# Side chains at a minibinder interface with VSK-int

The target was VSK-int, from Vibrionaceae: MQVIFISATHRFGTSFKKSPRGVQYDICNLAYGDPIEPVNLPNMTFYGHGAQVKEIGLAKTALSSFENLKVGDLIELIFTPNPENPRMNLVSGFKPVKQD

The starting design was a helical minibinder of 94 residues: SIAIEILEELIEVKEKLKELLKNKGSKKEIVKQARKVLKYLEELQSFGLEEYEKSANKIWIYTEFIIEFSDVENIYNDLKYLIEELEKLEKEAQ

Computed backbone of the complex, before any changes:
């Protein structure tokens, strides 16, 4: 799965939005660009340039491996099972994609 | 084969959408099932299966259109085309 790198982030702490006692949160995410491909249906035409922004869970142990990437780098994602949610893999790393 | 289980659940949502089309089900219920389509597509894509990437992206875009822009007058016609795309994905998985 080849994507355009945007950001890799880790956010954690305590939220009091749902409970006055606080709920711990720990979110590690990759934001990436999925290159635009046209879709033509009777009631919708979709086309453009660039990429649609998407987010996916990132393994916390993989975060530092992204530190030298720049926005716009083309990468191939590597996935790993998430024991906390087996139906939704995490990104565990990447391979650079060479462009001619 | 968790990816196969997710695909089977997506096919079940397709069948519920076909029932809603046949029975002129409410927009609220159609949107509820359409949101399940997005959930299962997101899960399925996290397995990195390149053979389904273009089909999944097309279905994703049309499902978002139904959720955000379809109205009561057009939703059944729009739903028909979403169901057709889901049937194509089902055949590709066989």
């Amino acid at each position: 799965m080849q994507v355009i790198f945007i950001s890799a982030t880790h956010r954690f702490g305590t939220s009091f939005k749902k409970s006055p006692r606080g709920v711990q949160y720990d979110i590690c995410n990759l934001a990436y660009g999925d290159p635009i491909e046209p879709v033509n249906l009777p009631n919708m035409t979709f086309y453009g340039h660039g990429a649609q922004v998407k987010e996916i869970g990132l393994a916390k142990t993989a975060l530092s491996s992204f530190e030298n990437l720049k926005v716009g780098d083309l990468i191939e994602l590597i996935f790993t099972p998430n024991p906390e949610n087996p139906r939704m893999n995490l990104v565990s790393g990447f391979k650079p994609v060479k462009q001619d | 084969s968790i990816a196969i289980e997710i695909l089977e659940e997506l096919i079940e949502v397709k069948e519920k959408l076909k029932e809603l089309l046949k029975n002129k089900g409410s927009k609220k219920e159609i949107v509820k099932q359409a949101r399940k389509v997005l959930k299962y597509l997101e899960e399925l894509q996290s397995f990195g299966l390149e053979e389904y990437e273009k089909s999944a992206n097309k279905i994703w875009i049309y499902t978002e259109f139904i959720i955000e822009f379809s109205d009561v007058e057009n939703i059944y016609n729009d739903l028909k085309y979403l169901i057709e795309e889901l049937e194509k994905l089902e055949k590709e998985a066989q």

Binder helices 1 and 2 met the target loop of Pro86, Arg87 and Met88, along with the adjoining Asn89. Helix 3 ran past target Glu37 and across a hydrophobic strand surface formed by Val39, Leu41, Met44 and Phe46, while helix 4 reached target Pro42 and Asn43. Every structure and every effect on binding described here was computed, not measured.

## The hydrophobic strands and the end of helix 2

The first mutant, Y62I, replaced a helix 3 tyrosine that rested against target Leu41. Predicted affinity was higher, and the mutant became the current lead. Binder Ile62 kept the Leu41 contact and added target Val39, so a compact aliphatic group probably suited this surface better than a long phenol. Elsewhere, binder Gln45 gained a hydrogen bond to the backbone of target Glu55, binder Asn57 met target Glu37, and binder Glu53 came close to the like-charged target Asp34.

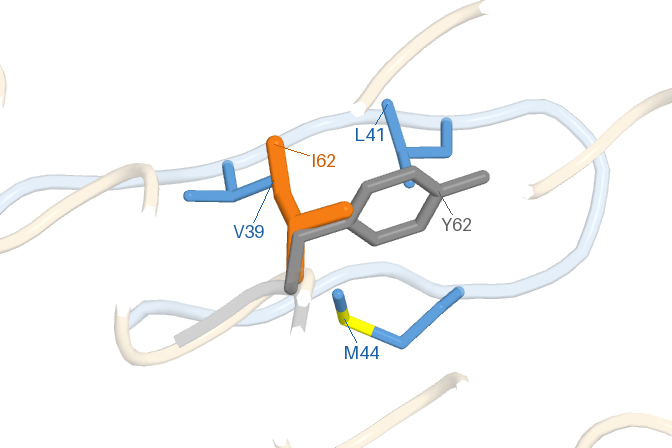
Y62I is shown with the old side chain in gray, the new one in orange, and target Val39, Leu41 and Met44 in blue. Throughout, dashed lines are the polar contacts of just the one model drawn; a bond that most other predictions lack is treated as absent in the text.

G48I altered the loop after helix 2, where glycine only grazed target Met1 and Phe79. The mutant was expected to be a far weaker binder than the current lead. It could not be placed reliably on the target, leaving no new contacts to read. The loop may have lacked room for a side chain, or needed a backbone conformation that favors glycine.

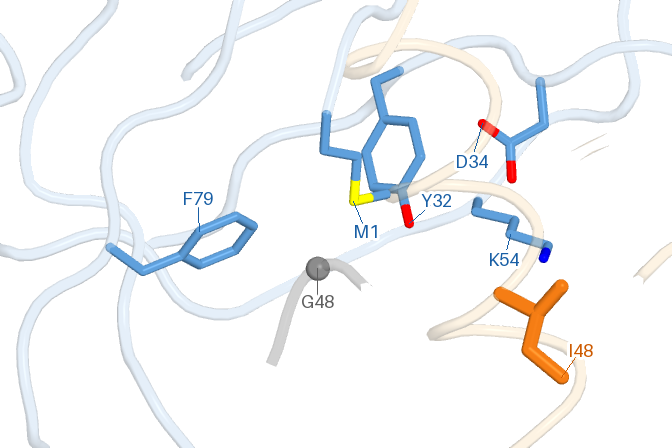
G48I is overlaid on the earlier design's pose, near target Met1, Tyr32, Asp34, Lys54 and Phe79.

S46E replaced a helix 2 serine that touched target Ile56, Met88 and Asn89; its backbone hydrogen-bonded to Asn89, and its hydroxyl to that residue's backbone. The substitution was predicted to be severely damaging, and no dependable binding geometry emerged. A long, charged glutamate probably could not reproduce the close approach of a serine hydroxyl.

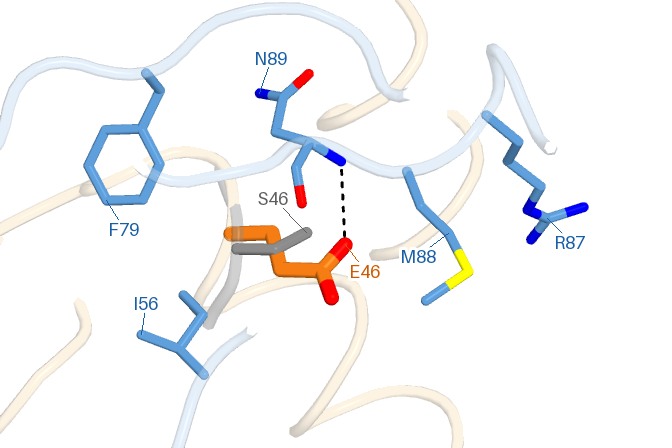
S46E is shown with target Ile56, Phe79, Arg87, Met88 and Asn89.

## The edges of the site

In K54R, arginine took the place of a binder lysine on helix 3 that lay against target Glu37. Predicted affinity was essentially unchanged, and the current lead stayed. The arginine formed a salt bridge with Glu37, while binder Glu53 met target Asp34 and binder Ile2 lost target Pro86. An ion pair competing with water may simply have been worth little.

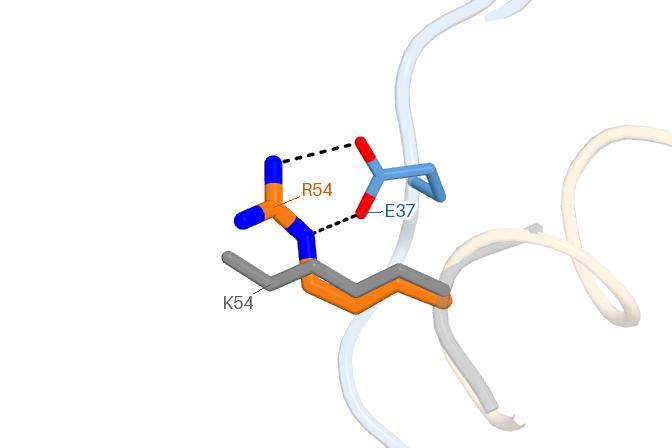
K54R is shown beside target Glu37.

D78N removed the charge from a helix 4 aspartate that hydrogen-bonded to target Asn43. This mutant underperformed in silico. Asparagine kept a hydrogen bond to the same partner, so the contacts did not explain the loss.

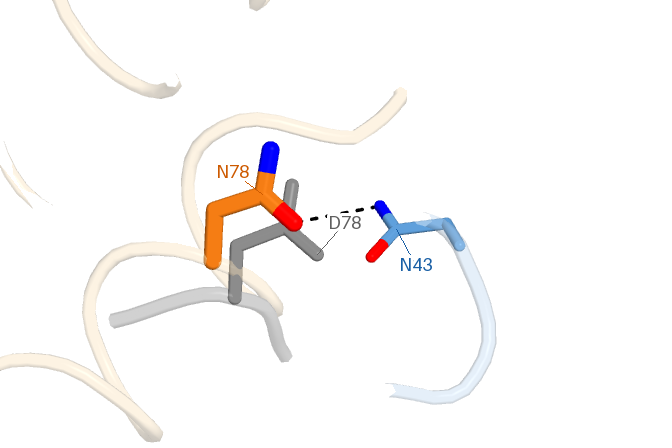
D78N is shown next to target Asn43.

One turn along helix 4, Y81I replaced a tyrosine that covered target Leu41 and Pro42. Predicted affinity was much lower. Isoleucine reached only Leu41, suggesting that the ring had mattered for its reach to the proline, a common partner for aromatic side chains. Distant contacts shifted too, including loss of the hydrogen bond from binder Gln45 to the backbone of target Glu55.

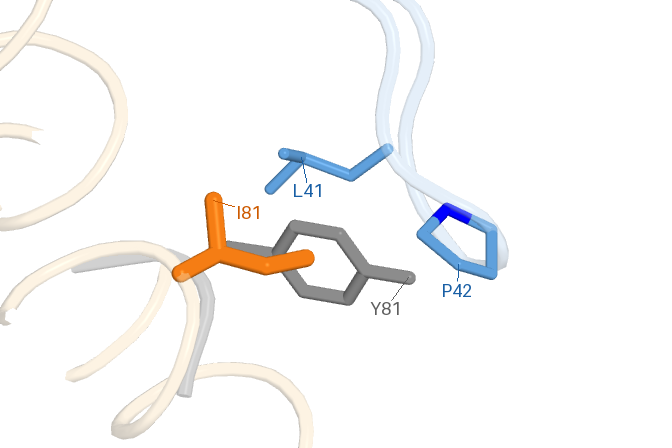
Y81I is shown against target Leu41 and Pro42.

The next mutant combined I6E and E50Q. Binder Ile6, on helix 1, had only brushed target Arg87, whereas binder Glu50, on helix 3, touched target Met1 and hydrogen-bonded to its backbone. The pair was computed to be strongly unfavorable. There was no trustworthy model of the complex, and neither substitution was tried alone, so the cause could not be assigned.

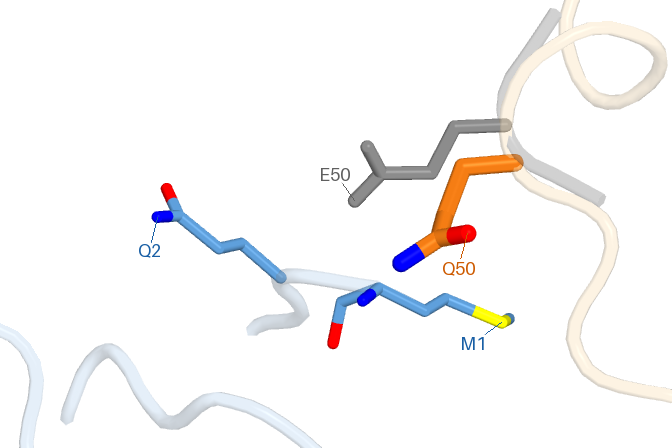
E50Q is shown near target Met1 and Gln2, with the mutant superimposed on the earlier design's pose.

## The faces of helices 2 and 3 and their neighbors

Q45R and W60E also came together. On helix 2, Gln45 had hydrogen-bonded to target Tyr32 and the backbone of target Glu55; on helix 3, Trp60 had scarcely reached target Gln52. The double mutant outperformed the current lead in silico, and both substitutions were carried forward with Y62I.

Binder Glu60 formed a salt bridge with target Lys54, and binder Asn57 gained a hydrogen bond to target Asp34. Binder Arg45 kept the Tyr32 bond, lacked the one to Glu55, and sat near the positive charge of target Lys54. Trading a little-used tryptophan for a complementary charge was a plausible source of the gain, although neither substitution was isolated.

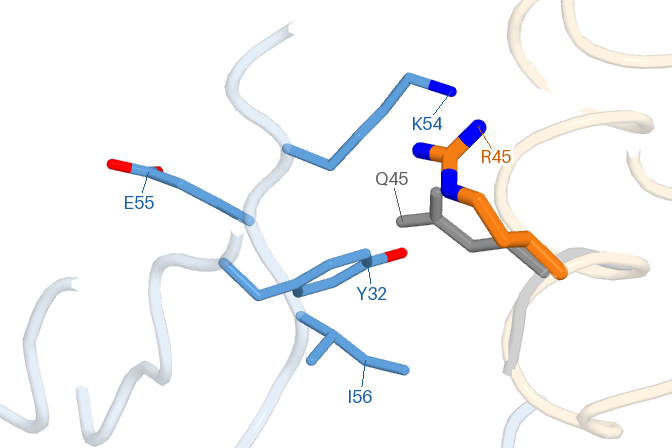
Q45R is shown among target Tyr32, Lys54, Glu55 and Ile56.

I61Y changed the helix 3 residue nestled among target Val39, Met44 and Phe46. A much weaker binder was expected. Tyrosine retained Val39 and Phe46 but left Met44, reaching target Glu37 and Gln52 instead, and binder Glu50 lost its hold on target Met1. The larger, more polar ring probably fitted the patch poorly and disturbed the seating of the helix.

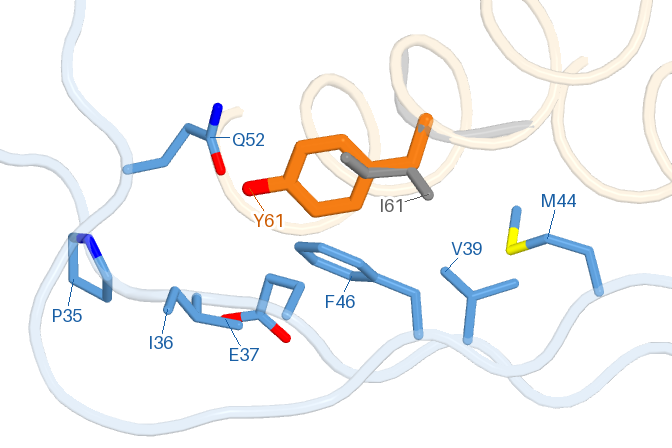
I61Y is shown with target residues including Glu37, Val39, Met44, Phe46 and Gln52.

F47Y added a hydroxyl to the helix 2 ring that leaned on target Arg87 and Asn89. It was predicted to be tolerated, without clear benefit, and was not retained. Tyrosine preserved both contacts and hydrogen-bonded to the Arg87 backbone, a bond that may only have repaid the cost of taking the hydroxyl out of water.

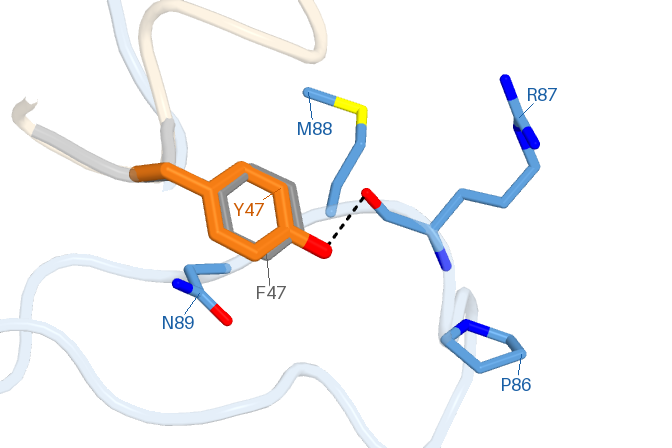
F47Y is shown alongside target Pro86, Arg87, Met88 and Asn89.

D78N was then tried in the updated lead, where binder Asp78 still hydrogen-bonded to target Asn43. Predicted affinity was again lower. The bond survived, and binder Glu53 came into contact with target Asp34. The repeat hinted that the charge at position 78 mattered, though its local contacts did not show why.

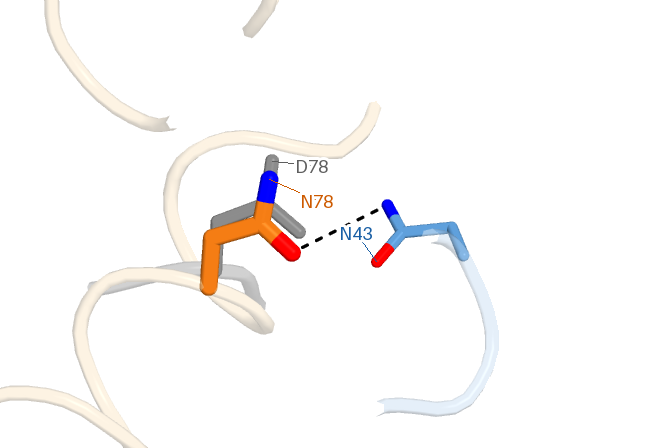
D78N is shown in this later background with target Asn43.

## Around target Asp34 and the amino terminus

E53R reversed the charge of the helix 3 glutamate that sat close to target Asp34. The substitution was predicted to be advantageous and joined the current lead. Binder Arg53 made a salt bridge with Asp34, hydrogen-bonded to the backbone of target Gln2, and lay along target Met1 and Pro35. Binder Arg45 also picked up the backbone bond to target Glu55, while binder Glu50 let go of Met1. Turning repulsion into attraction was the likeliest explanation, helped by a side chain long enough to reach the neighboring backbone.

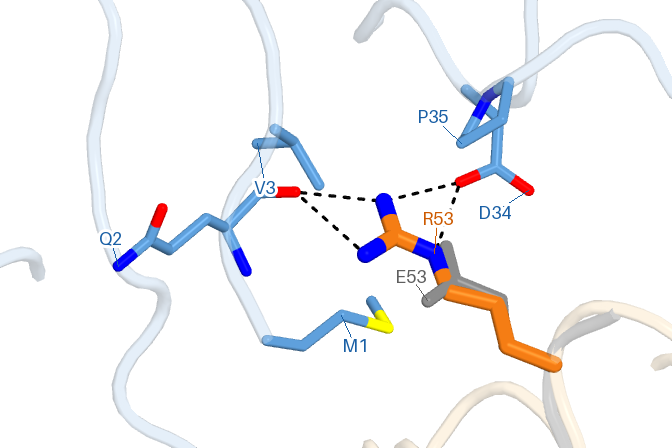
E53R is shown with target Met1, Gln2, Val3, Asp34 and Pro35.

G48F returned to the binder's loop glycine, still in marginal contact with target Met1 and Phe79. The mutant underperformed by a wide margin in silico and gave no reliable bound arrangement. An aromatic ring had now fared like a branched aliphatic group, consistent with a need for glycine's small size or backbone freedom.

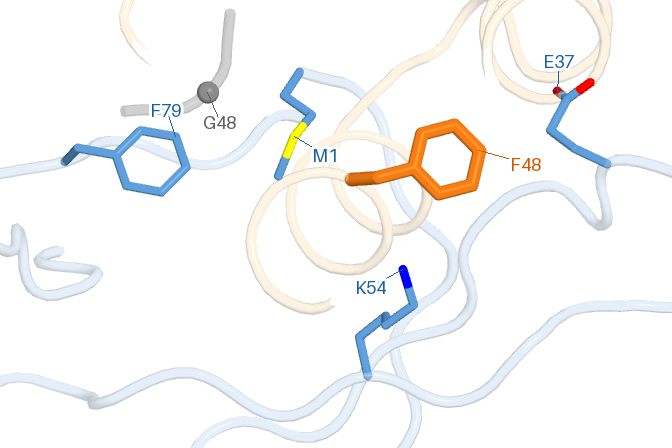
G48F is overlaid on the earlier design's pose, with target Met1, Glu37, Lys54 and Phe79.

N57R replaced a well-connected helix 3 asparagine, which touched target Glu37 and hydrogen-bonded to the target's Asp34, Lys54 and Pro35 backbone. The substitution was computed to be about neutral and was not adopted. Arginine formed salt bridges with Asp34 and Glu37 and touched Pro35, but gave up the old hydrogen bonds. Binder Arg45 also lost contact with target Lys54, and binder Arg53 with Pro35. One polar network had apparently been exchanged for another of similar worth.

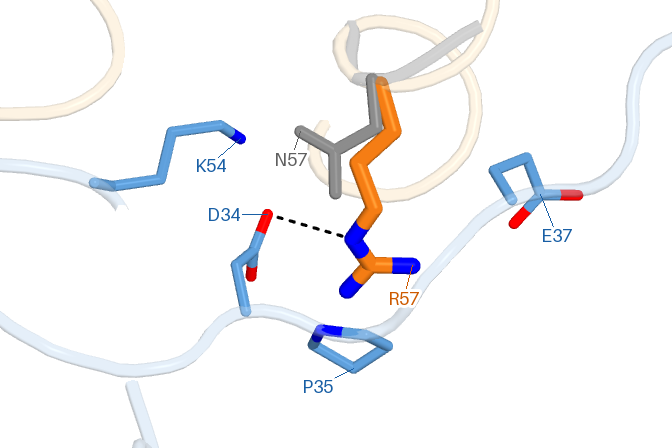
N57R is shown among target Asp34, Pro35, Glu37 and Lys54.

K54Y put a ring in place of the binder lysine lying against target Glu37. Predicted affinity hardly moved, so lysine stayed. Tyrosine kept Glu37 and added target Pro35. With lysine, arginine and tyrosine all faring alike, this position seemed to depend little on side-chain chemistry.

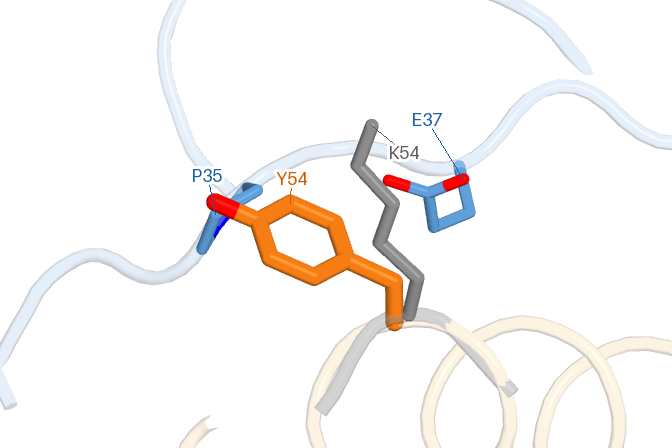
K54Y is shown beside target Pro35 and Glu37.

## The target loops at Arg87 and Pro42

S46N was paired with I61M. Binder Ser46 had been hydrogen-bonded to target Asn89, and binder Ile61 had rested on target Val39, Met44 and Phe46. Together the substitutions were predicted to be highly damaging. Methionine kept the same hydrophobic partners. Asparagine kept the bond from its own backbone but lost the one to the Asn89 backbone, and now pressed against target Ile56 and Met88. Next door, binder Arg45 lost its links to target Tyr32, Lys54 and Glu55. Crowding at position 46 would agree with S46E, but a cost from methionine could not be excluded.

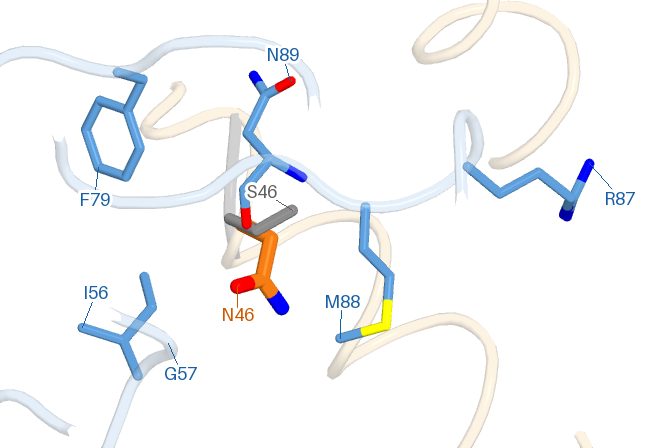
S46N is shown with target Ile56, Gly57, Phe79, Arg87, Met88 and Asn89.

Y81I came up again, with the binder tyrosine still spanning target Leu41 and Pro42. The mutant was expected to be a weaker binder, though the drop was less pronounced than before. Isoleucine once more missed Pro42, supporting the idea that the ring's reach mattered. Binder Phe65 gained target Leu41, while binder Ile61 lost target Met44.

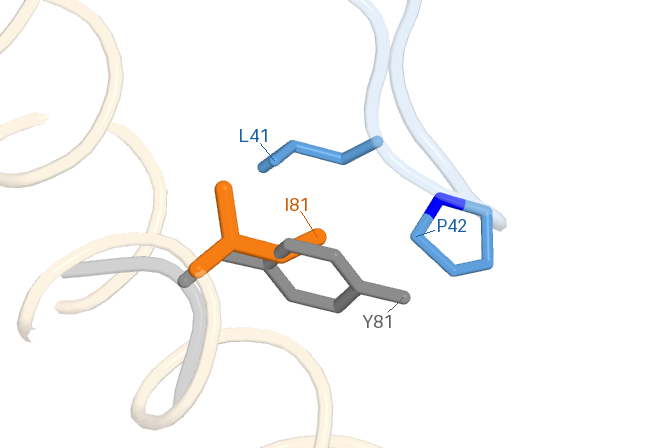
Y81I is shown in this later background with target Leu41 and Pro42.

F47V shortened the binder side chain lying against target Arg87 and Asn89. This was computed to be unfavorable. Valine lost Arg87 and only skimmed Asn89; binder Ile2 also left Arg87, and binder Arg45 lost its hydrogen bonds to target Tyr32 and Glu55. Since tyrosine had been tolerated, an aromatic ring's bulk probably helped seat this end of helix 2.

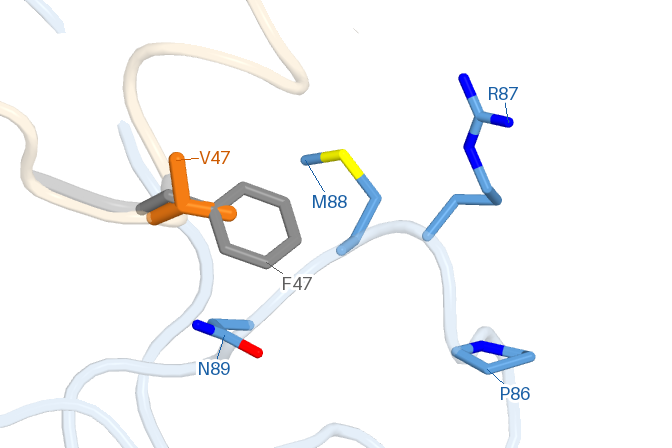
F47V is shown alongside target Pro86, Arg87, Met88 and Asn89.

E42I exchanged a helix 2 glutamate touching target Met88 for a hydrophobic residue. The mutant performed about as well as the current lead in silico and was not kept. Isoleucine made only faint contact with Met88, suggesting that the original contact contributed little.

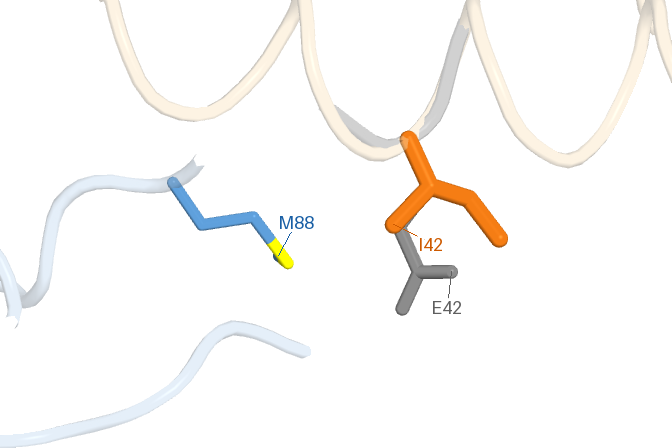
E42I is shown near target Met88.

## The interface as a whole

The best design carried Q45R, E53R, W60E and Y62I: SIAIEILEELIEVKEKLKELLKNKGSKKEIVKQARKVLKYLEELRSFGLEEYRKSANKIEIITEFIIEFSDVENIYNDLKYLIEELEKLEKEAQ

Its predicted affinity was far higher than that of the starting design, and its interface was modelled with confidence.

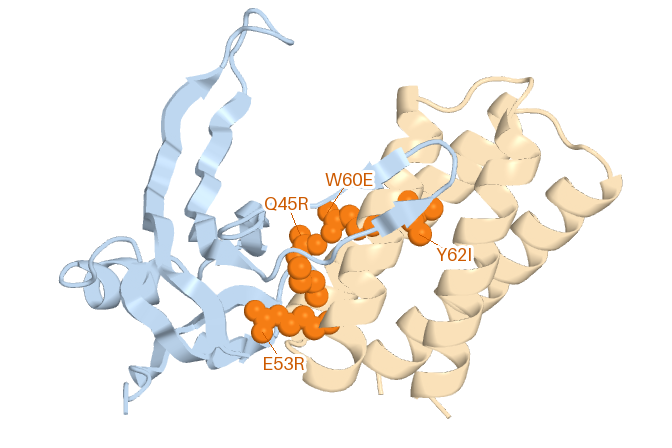
The final complex is shown with the target in pale blue, the binder in pale orange, and side chains that differ from the start as orange spheres.

On the target's hydrophobic surface of Val39, Leu41, Met44 and Phe46, the predictions favored isoleucine over tyrosine at both binder positions 61 and 62, with the untested binder Phe65 alongside. At the flanking loops they favored rings over shorter branched residues: phenylalanine or tyrosine at binder position 47 against target Arg87 and Asn89, and binder Tyr81 reaching target Pro42.

In the polar region, the predictions favored complementary charge, most clearly binder Arg53 opposite target Asp34. Binder Arg45 and Glu60 were favored as a pair, near target Tyr32 and Lys54. Aspartate was preferred to asparagine at binder position 78, although its bond to target Asn43 was not evident in the final model. New salt bridges at binder positions 54 and 57 brought no predicted gain, nor did a hydrophobic residue at 42.

At the end of helix 2, the predictions favored keeping binder Ser46 bonded to target Asn89 and binder Gly48 in the following loop. Larger residues there were best avoided, since every mutant that enlarged either position had far lower predicted affinity.